# Side-chain swaps in a minibinder against a nucleotidyltransferase

The target is a nucleotidyltransferase from unclassified Spirochaetota, or possibly one domain of it.

Target sequence: MHRDFVEFVERLTKNKVDFMIIGGMALAFYGFPRYTGDLDLWIIPTLENAKKVFKTIEEFFETSLSADPEDFIKGKNMITLGEEPVQIQIHTFLDGVTEEEIWNTKKKSTFGSIDVFYIGKDTFIKNKKAVGRDQDLVDIKKIQE

Starting binder sequence: MARIKRIRIFGFLIWPDDDGDLDARVVDDDDDDDNLVVISVEATENDNDRLVVVLRVRNRKDGRNRIFIRPLR

Predicted structure:
């Protein structure tokens, strides 16, 4: 687990961001690890939450950003931080599932020593079915076994 | 901004133009460049005198925005 991932998750938690882990790290949480170069996160796309996310990013990089949190949450958007092999991707939506469904089915667990939420299993499967890439279909078969 | 020459970030090429402002474009020369709009590219110094590049891109076809943030050495 890369130190930068742990640090960013700690800062999000300190700043009371509503978020959860998705993607390859969530697949590993459900017992099917495969290599991923990213930490993928989903956030509740409210202005209040987005402001906290940008505050966290500014603290993490120790700089001020001329970003408009409202523009980030108006649409289906993503922020990519850093570069390979340490990339953090922050999503405001997931195909095939609603915000309510995502948040209400979350699973509490840990990332390192930090209490976090992960995408719920059924919600994860729905999202992967809607995206439908070859790897997503492979992942679905593994999770459903 | 004077310390940036020419860099590649996230599939984009970024360079200072003749006026010293940053400019950016997609590295891939495919026809889909017509749908990508670079909203802004800027560099700021962080508290440790390192440059942080912020690139904002919009795809006009699907309306999605991407924000790329990367510190330089």
């Amino acid at each position: 687990m890369h130190r930068d991932f742990v640090e960013f998750v700690e800062r999000l938690t300190k700043n009371k961001v509503d978020f959860m882990i998705i993607g390859g790290m969530a697949l590993a949480f459900y017992g099917f690890p495969r290599y991923t170069g990213d930490l993928d996160l989903w956030i509740i796309p409210t202005l209040e939450n987005a402001k906290k996310v940008f505050k966290t990013i500014e603290e993490f990089f120790e700089t001020s950003l001329s970003a408009d949190p409202e523009d980030f949450i108006k649409g289906k958007n993503m922020i990519t931080l850093g570069e390979e092999p340490v990339q953090i991707q922050i999503h405001t939506f997931l195909d095939g599932v609603t915000e309510e469904e995502i948040w209400n089915t979350k699973k509490k667990s840990t990332f390192g020593s930090i209490d976090v939420f992960y995408i719920g299993k059924d919600t994860f499967i729905k999202n992967k079915k809607a995206v439908g890439r070859d790897q997503d279909l492979v992942d679905i078969k593994k999770i459903q076994e | 901004m004077a310390r940036i020459k020419r860099i590649r970030i996230f599939g984009f090429l970024i360079w200072p133009d003749d006026d010293g402002d940053l400019d950016a474009r997609v590295v891939d020369d495919d026809d889909d460049d017509d749908n990508l709009v670079v909203i802004s590219v800027e560099a700021t110094e962080n508290d440790n005198d390192r440059l942080v590049v912020v690139l904002r891109v919009r795809n006009r076809k699907d309306g999605r925005n991407r924000i790329f943030i990367r510190p330089l050495r």

All structures and outcomes here are computed by a structure prediction model, and none has been tested by experiment.

## The strands facing target S66 and M78 to G82

Problem: The starting binder is the first template, the design on which swaps are made. Its E42, on strand 4, hydrogen-bonds to target S66. What does E42G do?

Solution: The modelled interaction gets much weaker, and the mutant has no reliable placement on the target. Glycine removes the hydrogen-bonding side chain and tends to loosen strands, so either effect could be responsible. The template keeps E42.

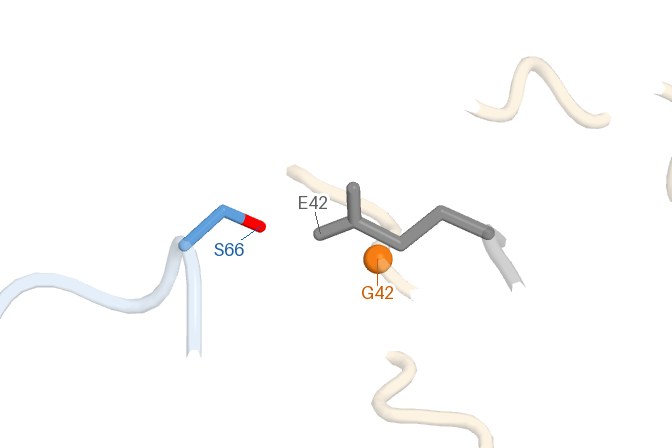
E42G beside target S66, with the old side chain in gray, the new residue in orange and the target in blue. These views use one predicted model apiece and draw its polar contacts as dashes; the text follows the consensus of the predictions, so the two can differ.

Problem: Binder R56, on strand 5, has no steady partner. On strand 6, R66 lies against target M78, while I69 rests on target F61 and L81 and pairs its backbone with target T80 and G82. How does R56K/R66I/I69L fare?

Solution: This mutant weakens the modelled interaction and is dropped. Its position is too uncertain to show new contacts, and the loss cannot be assigned to any one swap.

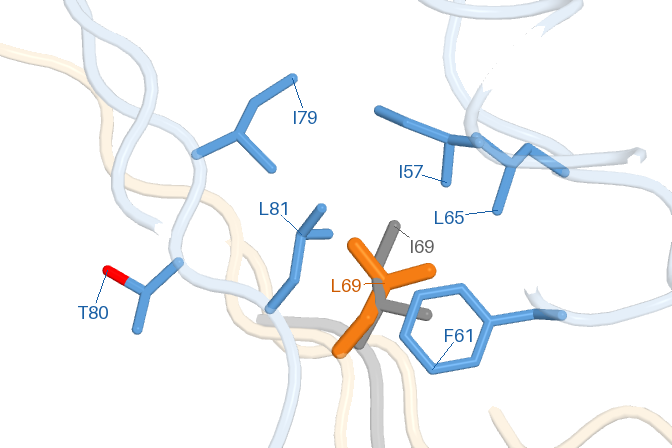
I69L among target I57, F61, L65, I79, T80 and L81.

Problem: Binder loop residue F10 touches target T80 and G82, binder E42 bonds to target S66, and binder F68, on strand 6, leans on target T80. What follows from F10M/E42L/F68L?

Solution: The modelled interaction becomes far weaker, so the template stands. No dependable pose emerges. Leucine cannot make the side-chain hydrogen bond of binder E42, but losing the aromatic rings may matter too.

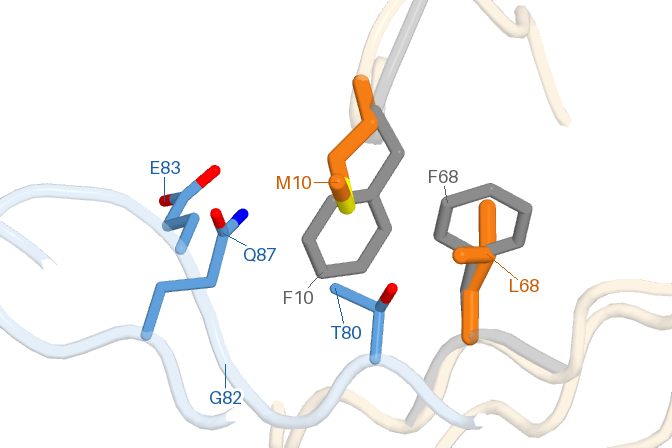
F10M and F68L near target T80, G82, E83 and Q87.

## Around target K76, N77 and L65

Problem: Binder R64, early in strand 6, lies against target K76. What is the effect of R64I?

Solution: The modelled interaction gets stronger, and this mutant becomes the template. I64 still meets target K76 and also reaches target F93. Elsewhere, binder I69 picks up target L65, and binder N65 loses a backbone hydrogen bond to target N77. Isoleucine probably helps by offering a nonpolar surface to the aromatic ring while removing a positive charge beside a lysine.

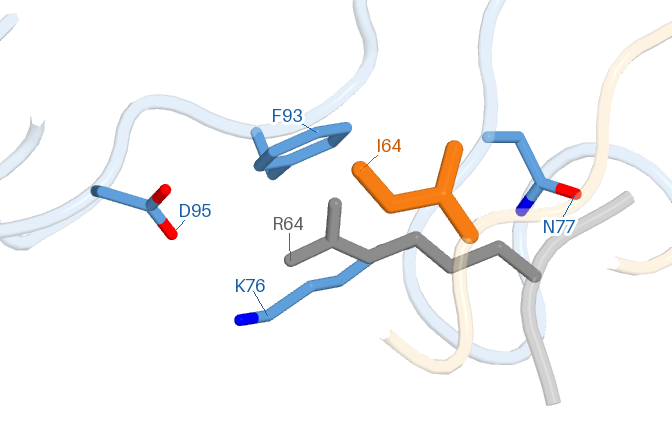
R64I with target K76, N77, F93 and D95.

Problem: Binder R3 sits in a loop with no lasting target contact, V54 on strand 5 only grazes target L65, and P71 on strand 6 rests on target F61. What happens with R3K/V54L/P71E?

Solution: The swaps strengthen the modelled interaction, and all three enter the template. L54 now packs against target L65, E71 retains the contact with target F61, and binder V52 reaches that ring too. K3 remains without a partner. The longer leucine plausibly fills a hydrophobic gap, and replacing proline may relax the strand, though neither swap is tested alone.

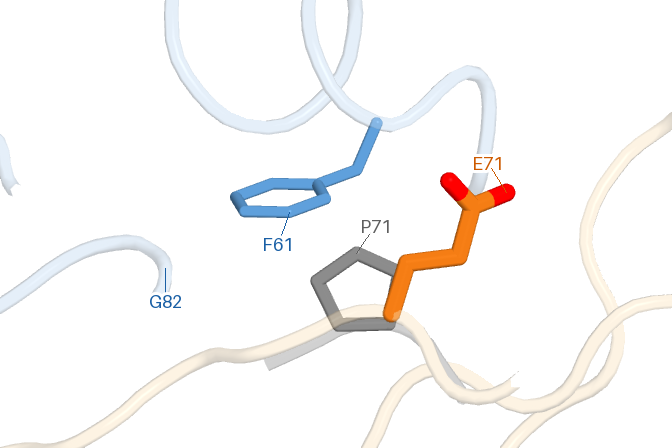
P71E next to target F61 and G82.

Problem: Binder N65, on strand 6, pairs its backbone with target K76 and M78 and hydrogen-bonds to target N77. How does N65Y compare?

Solution: The modelled interaction gets weaker, and N65 stays. Tyrosine preserves the backbone pairing but merely lies against target N77. Binder R56 also trades a salt bridge to target D71, present in the current template, for a hydrogen bond to the backbone of target S66. The small amide seems the better partner for target N77, although the lost salt bridge may contribute.

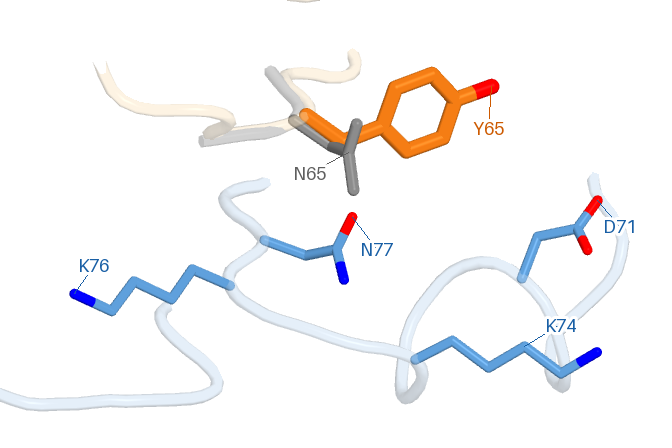
N65Y with target D71, K74, K76 and N77.

Problem: Binder E42 bonds to target S66. On strand 6, G63 brushes target K76, and I64 contacts target K76 and F93. What comes of E42S/G63I/I64L?

Solution: A much weaker modelled interaction results, and the template is unchanged. The mutant cannot be placed with confidence. Serine may be too short to stand in for binder E42, but the strand 6 swaps could share the blame.

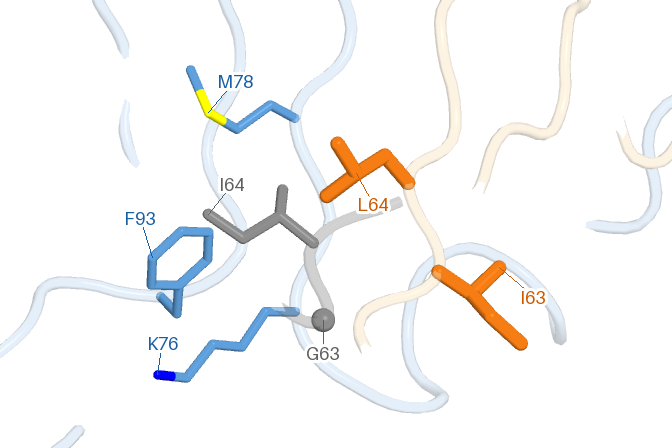
I64L and G63I, laid onto the template's pose, with target K76, M78 and F93.

Problem: In the template, T44 on strand 4 makes only glancing contact with target T63, S64 and L65. What does T44L change?

Solution: The modelled interaction stays about level, and the swap is not kept. L44 settles against target L65, while binder N46 loses its packing with target T63. The gain and loss may offset each other.

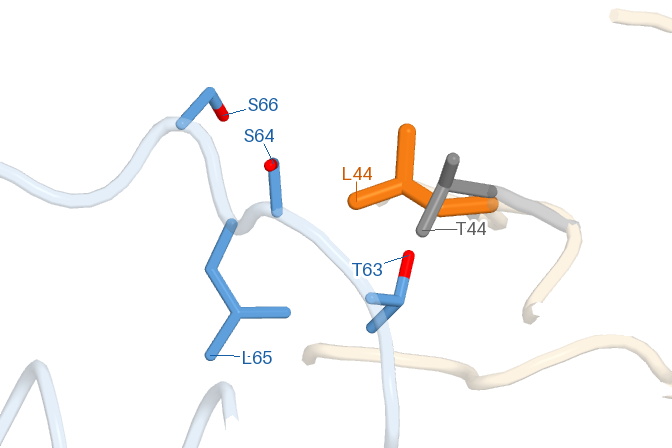
T44L alongside target T63, S64, L65 and S66.

## Target F61, E62 and the paired strand

Problem: Binder loop residue D47 touches target E62 and shares a backbone hydrogen bond with it, despite their like charges. Binder N65 bonds to target K76, N77 and M78, and binder F68 rests on target T80. What does D47K/N65W/F68T do?

Solution: It makes the modelled interaction much weaker and is discarded. With no trustworthy pose, contacts cannot explain why. Any benefit from a positive charge near target E62 may be outweighed by the bulky tryptophan or the missing phenylalanine.

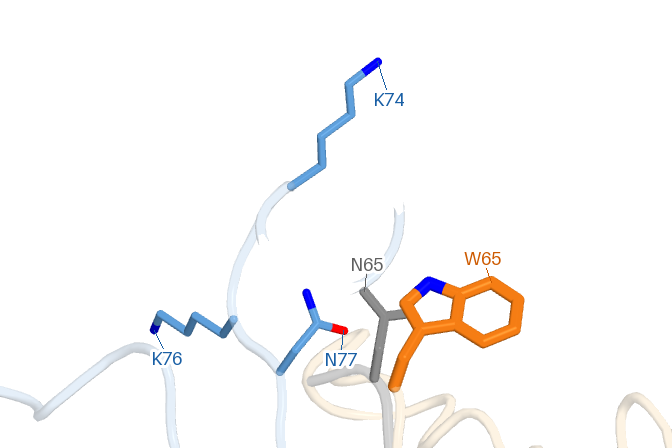
N65W near target K74, K76 and N77.

Problem: Binder E42 bonds to target S66, and V52 on strand 5 touches target F61 and T63. Binder I69 sits against target F61 and L81, its backbone paired with the target's. How does E42D/V52M/I69L turn out?

Solution: The modelled interaction weakens, so the template holds. D42 hardly reaches target S66. M52 and L69 keep the old contacts, with L69 adding target L65, and binder N65 gains packing against target N77. However, binder L54 leaves target L65, and binder N46 and E71 lose their respective hydrogen bond and packing with target F61. The acid may be too short, and the reshaped hydrophobic residues may displace their neighbours.

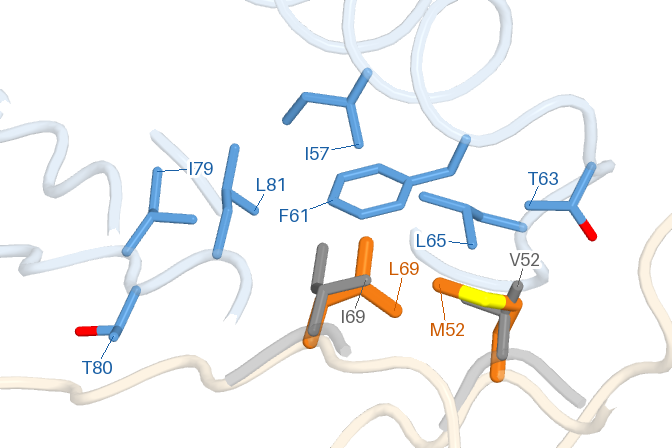
I69L and V52M among target I57, F61, T63, L65, I79, T80 and L81.

Problem: Binder D47 lies against the like-charged target E62, binder N65 hydrogen-bonds to target N77, and binder R66 now only skims target M78. What is the result of D47N/N65D/R66K?

Solution: The modelled interaction is far weaker, and none of the swaps is kept. N47 removes the charge repulsion, K66 packs against target M78, and the backbone pairing survives. Yet D65 makes no hydrogen bond to target N77, binder N48 loses its bond to target E62, and binder N46 slips off target T63. These losses apparently outweigh the gains.

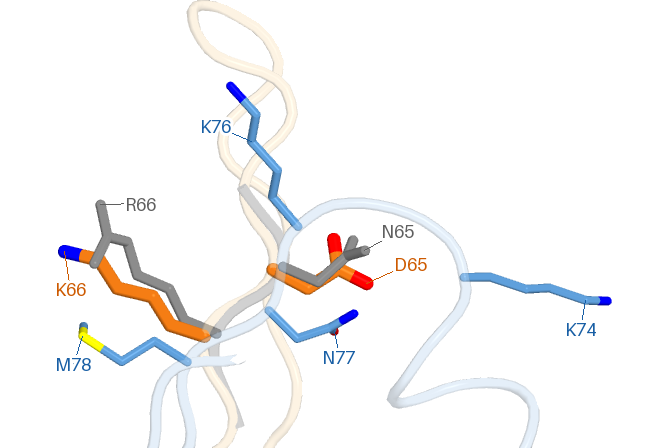
N65D and R66K with target K74, K76, N77 and M78.

Problem: Binder I69 sets its side chain against target F61 and L81 and bonds through its backbone to target T80 and G82. What happens with I69Q?

Solution: This swap alone greatly weakens the modelled interaction, and I69 stays. The mutant finds no convincing pose. A likely reason is that a polar amide is costly to bury among hydrophobic side chains, which offer it no hydrogen bonds.

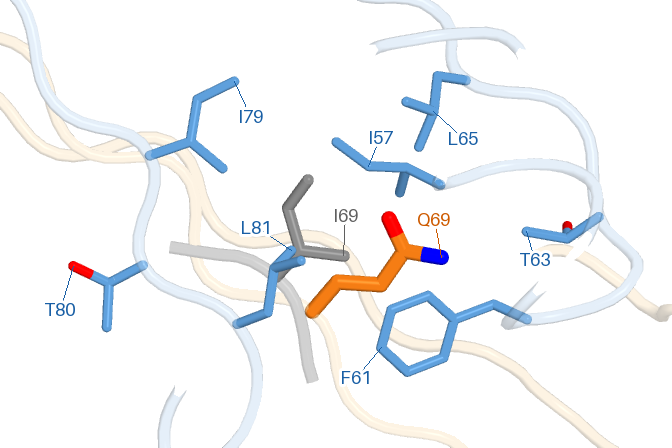
I69Q among target I57, F61, T63, L65, I79, T80 and L81.

Problem: Binder I64 touches target K76 and F93. How does I64Q fare?

Solution: The modelled interaction gets weaker, so the template retains I64. Glutamine keeps the contact with target K76 but loses target F93. Since glutamine is also uncharged, isoleucine's advantage probably comes at least partly from packing against that ring.

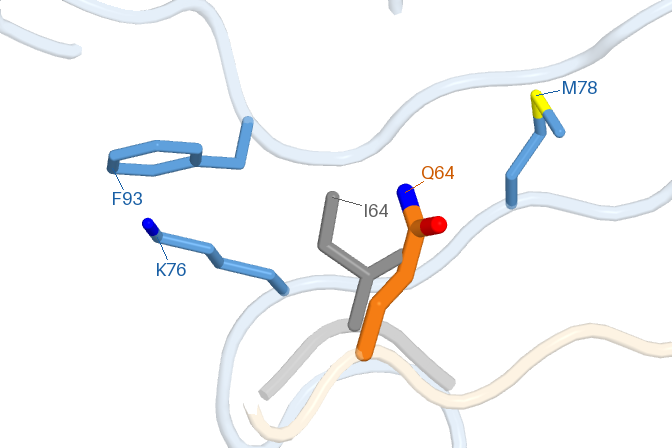
I64Q with target K76, M78 and F93.

## Around target E83, D71 and M78

Problem: In the current template, neither I9 on strand 1 nor the adjoining F10 holds a steady target contact. Binder R70, on strand 6, touches target G82 and E83 and forms a salt bridge with the latter. What does I9M/F10Q/R70K do?

Solution: The modelled interaction grows stronger, and the mutant becomes the template. Q10 hydrogen-bonds to target Q87 and the backbone of target G82, and it meets target E83 through packing and a backbone hydrogen bond. K70 keeps the salt bridge but leaves target G82, while M9 just brushes target E83. The polar network around Q10 is the likeliest explanation, although no mutant isolates it.

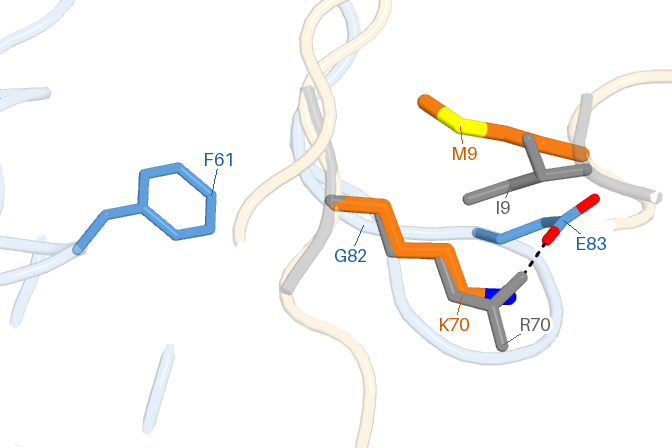
R70K and I9M near target F61, G82 and E83.

Problem: Binder R56 forms a salt bridge with target D71. What is the effect of R56K by itself?

Solution: The modelled interaction is essentially unchanged, and R56 stays. The shorter lysine scarcely reaches target D71, which suggests that this salt bridge contributes little.

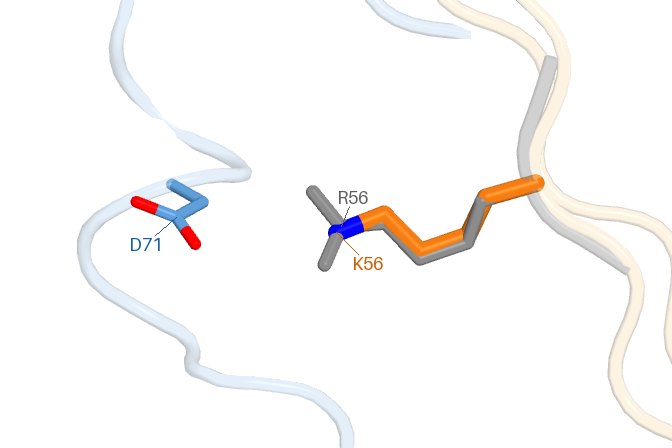
R56K beside target D71.

Problem: Binder V53, on strand 5, has no steady target partner, while binder G63 and R66 lightly touch target K76 and M78, respectively. What follows from V53L/G63D/R66F?

Solution: The modelled interaction comes out weaker, and the swaps are dropped. F66 packs against target M78, L53 still lacks a partner, and D63 only grazes target K76. Farther away, binder Q10 loses its packing with target E83 and its hydrogen bond to target Q87. That may account for the decline, but the contacts do not reveal which swap causes it.

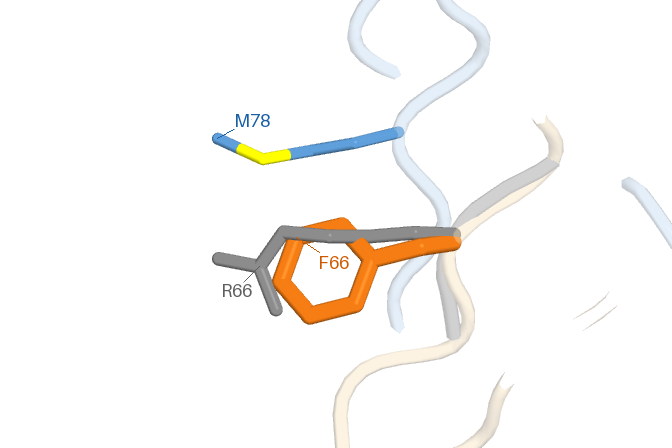
R66F next to target M78.

## What this target wants from a binder

The best design carries R3K/I9M/F10Q/V54L/R64I/R70K/P71E. Its modelled interaction is much stronger than that of the starting binder, and its interface is predicted with confidence.

Final binder sequence: MAKIKRIRMQGFLIWPDDDGDLDARVVDDDDDDDNLVVISVEATENDNDRLVVLLRVRNRKDGINRIFIKELR

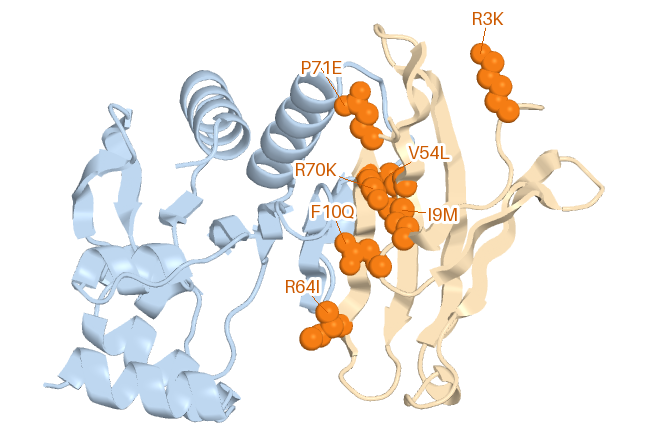
The whole final complex, with the target pale blue, the binder pale orange and the side chains that differ from the start as orange spheres.

The predictions favor a binder strand that pairs, through the backbones of positions 65, 67 and 69, with the target stretch from K76 to G82. Hydrophobic side chains support this pairing. The clearest cases are isoleucine at binder position 69, against target F61 and L81, and isoleucine at 64, against target F93. The best design also sets V52 against target F61, L54 against target L65, I67 against target I79 and F68 against target T80.

Around that core, the predictions favor polar side chains of suitable reach: glutamate at binder position 42 for target S66, asparagine at 65 for target N77 and, less certainly, glutamine at 10 for target G82, E83 and Q87. Binder N46, D47 and N48 engage target F61 to T63, and either arginine or lysine at binder position 70 can pair with target E83. The binder tolerates T44L and R56K without gain.

The swaps to avoid, by these predictions, are glycine at binder position 42, glutamine at 64 or 69, and tyrosine at 65. Every other replacement of binder E42, N65 or I69 also comes with a weaker modelled interaction, though always alongside other swaps. A new contact should be weighed against those it disturbs elsewhere in the interface.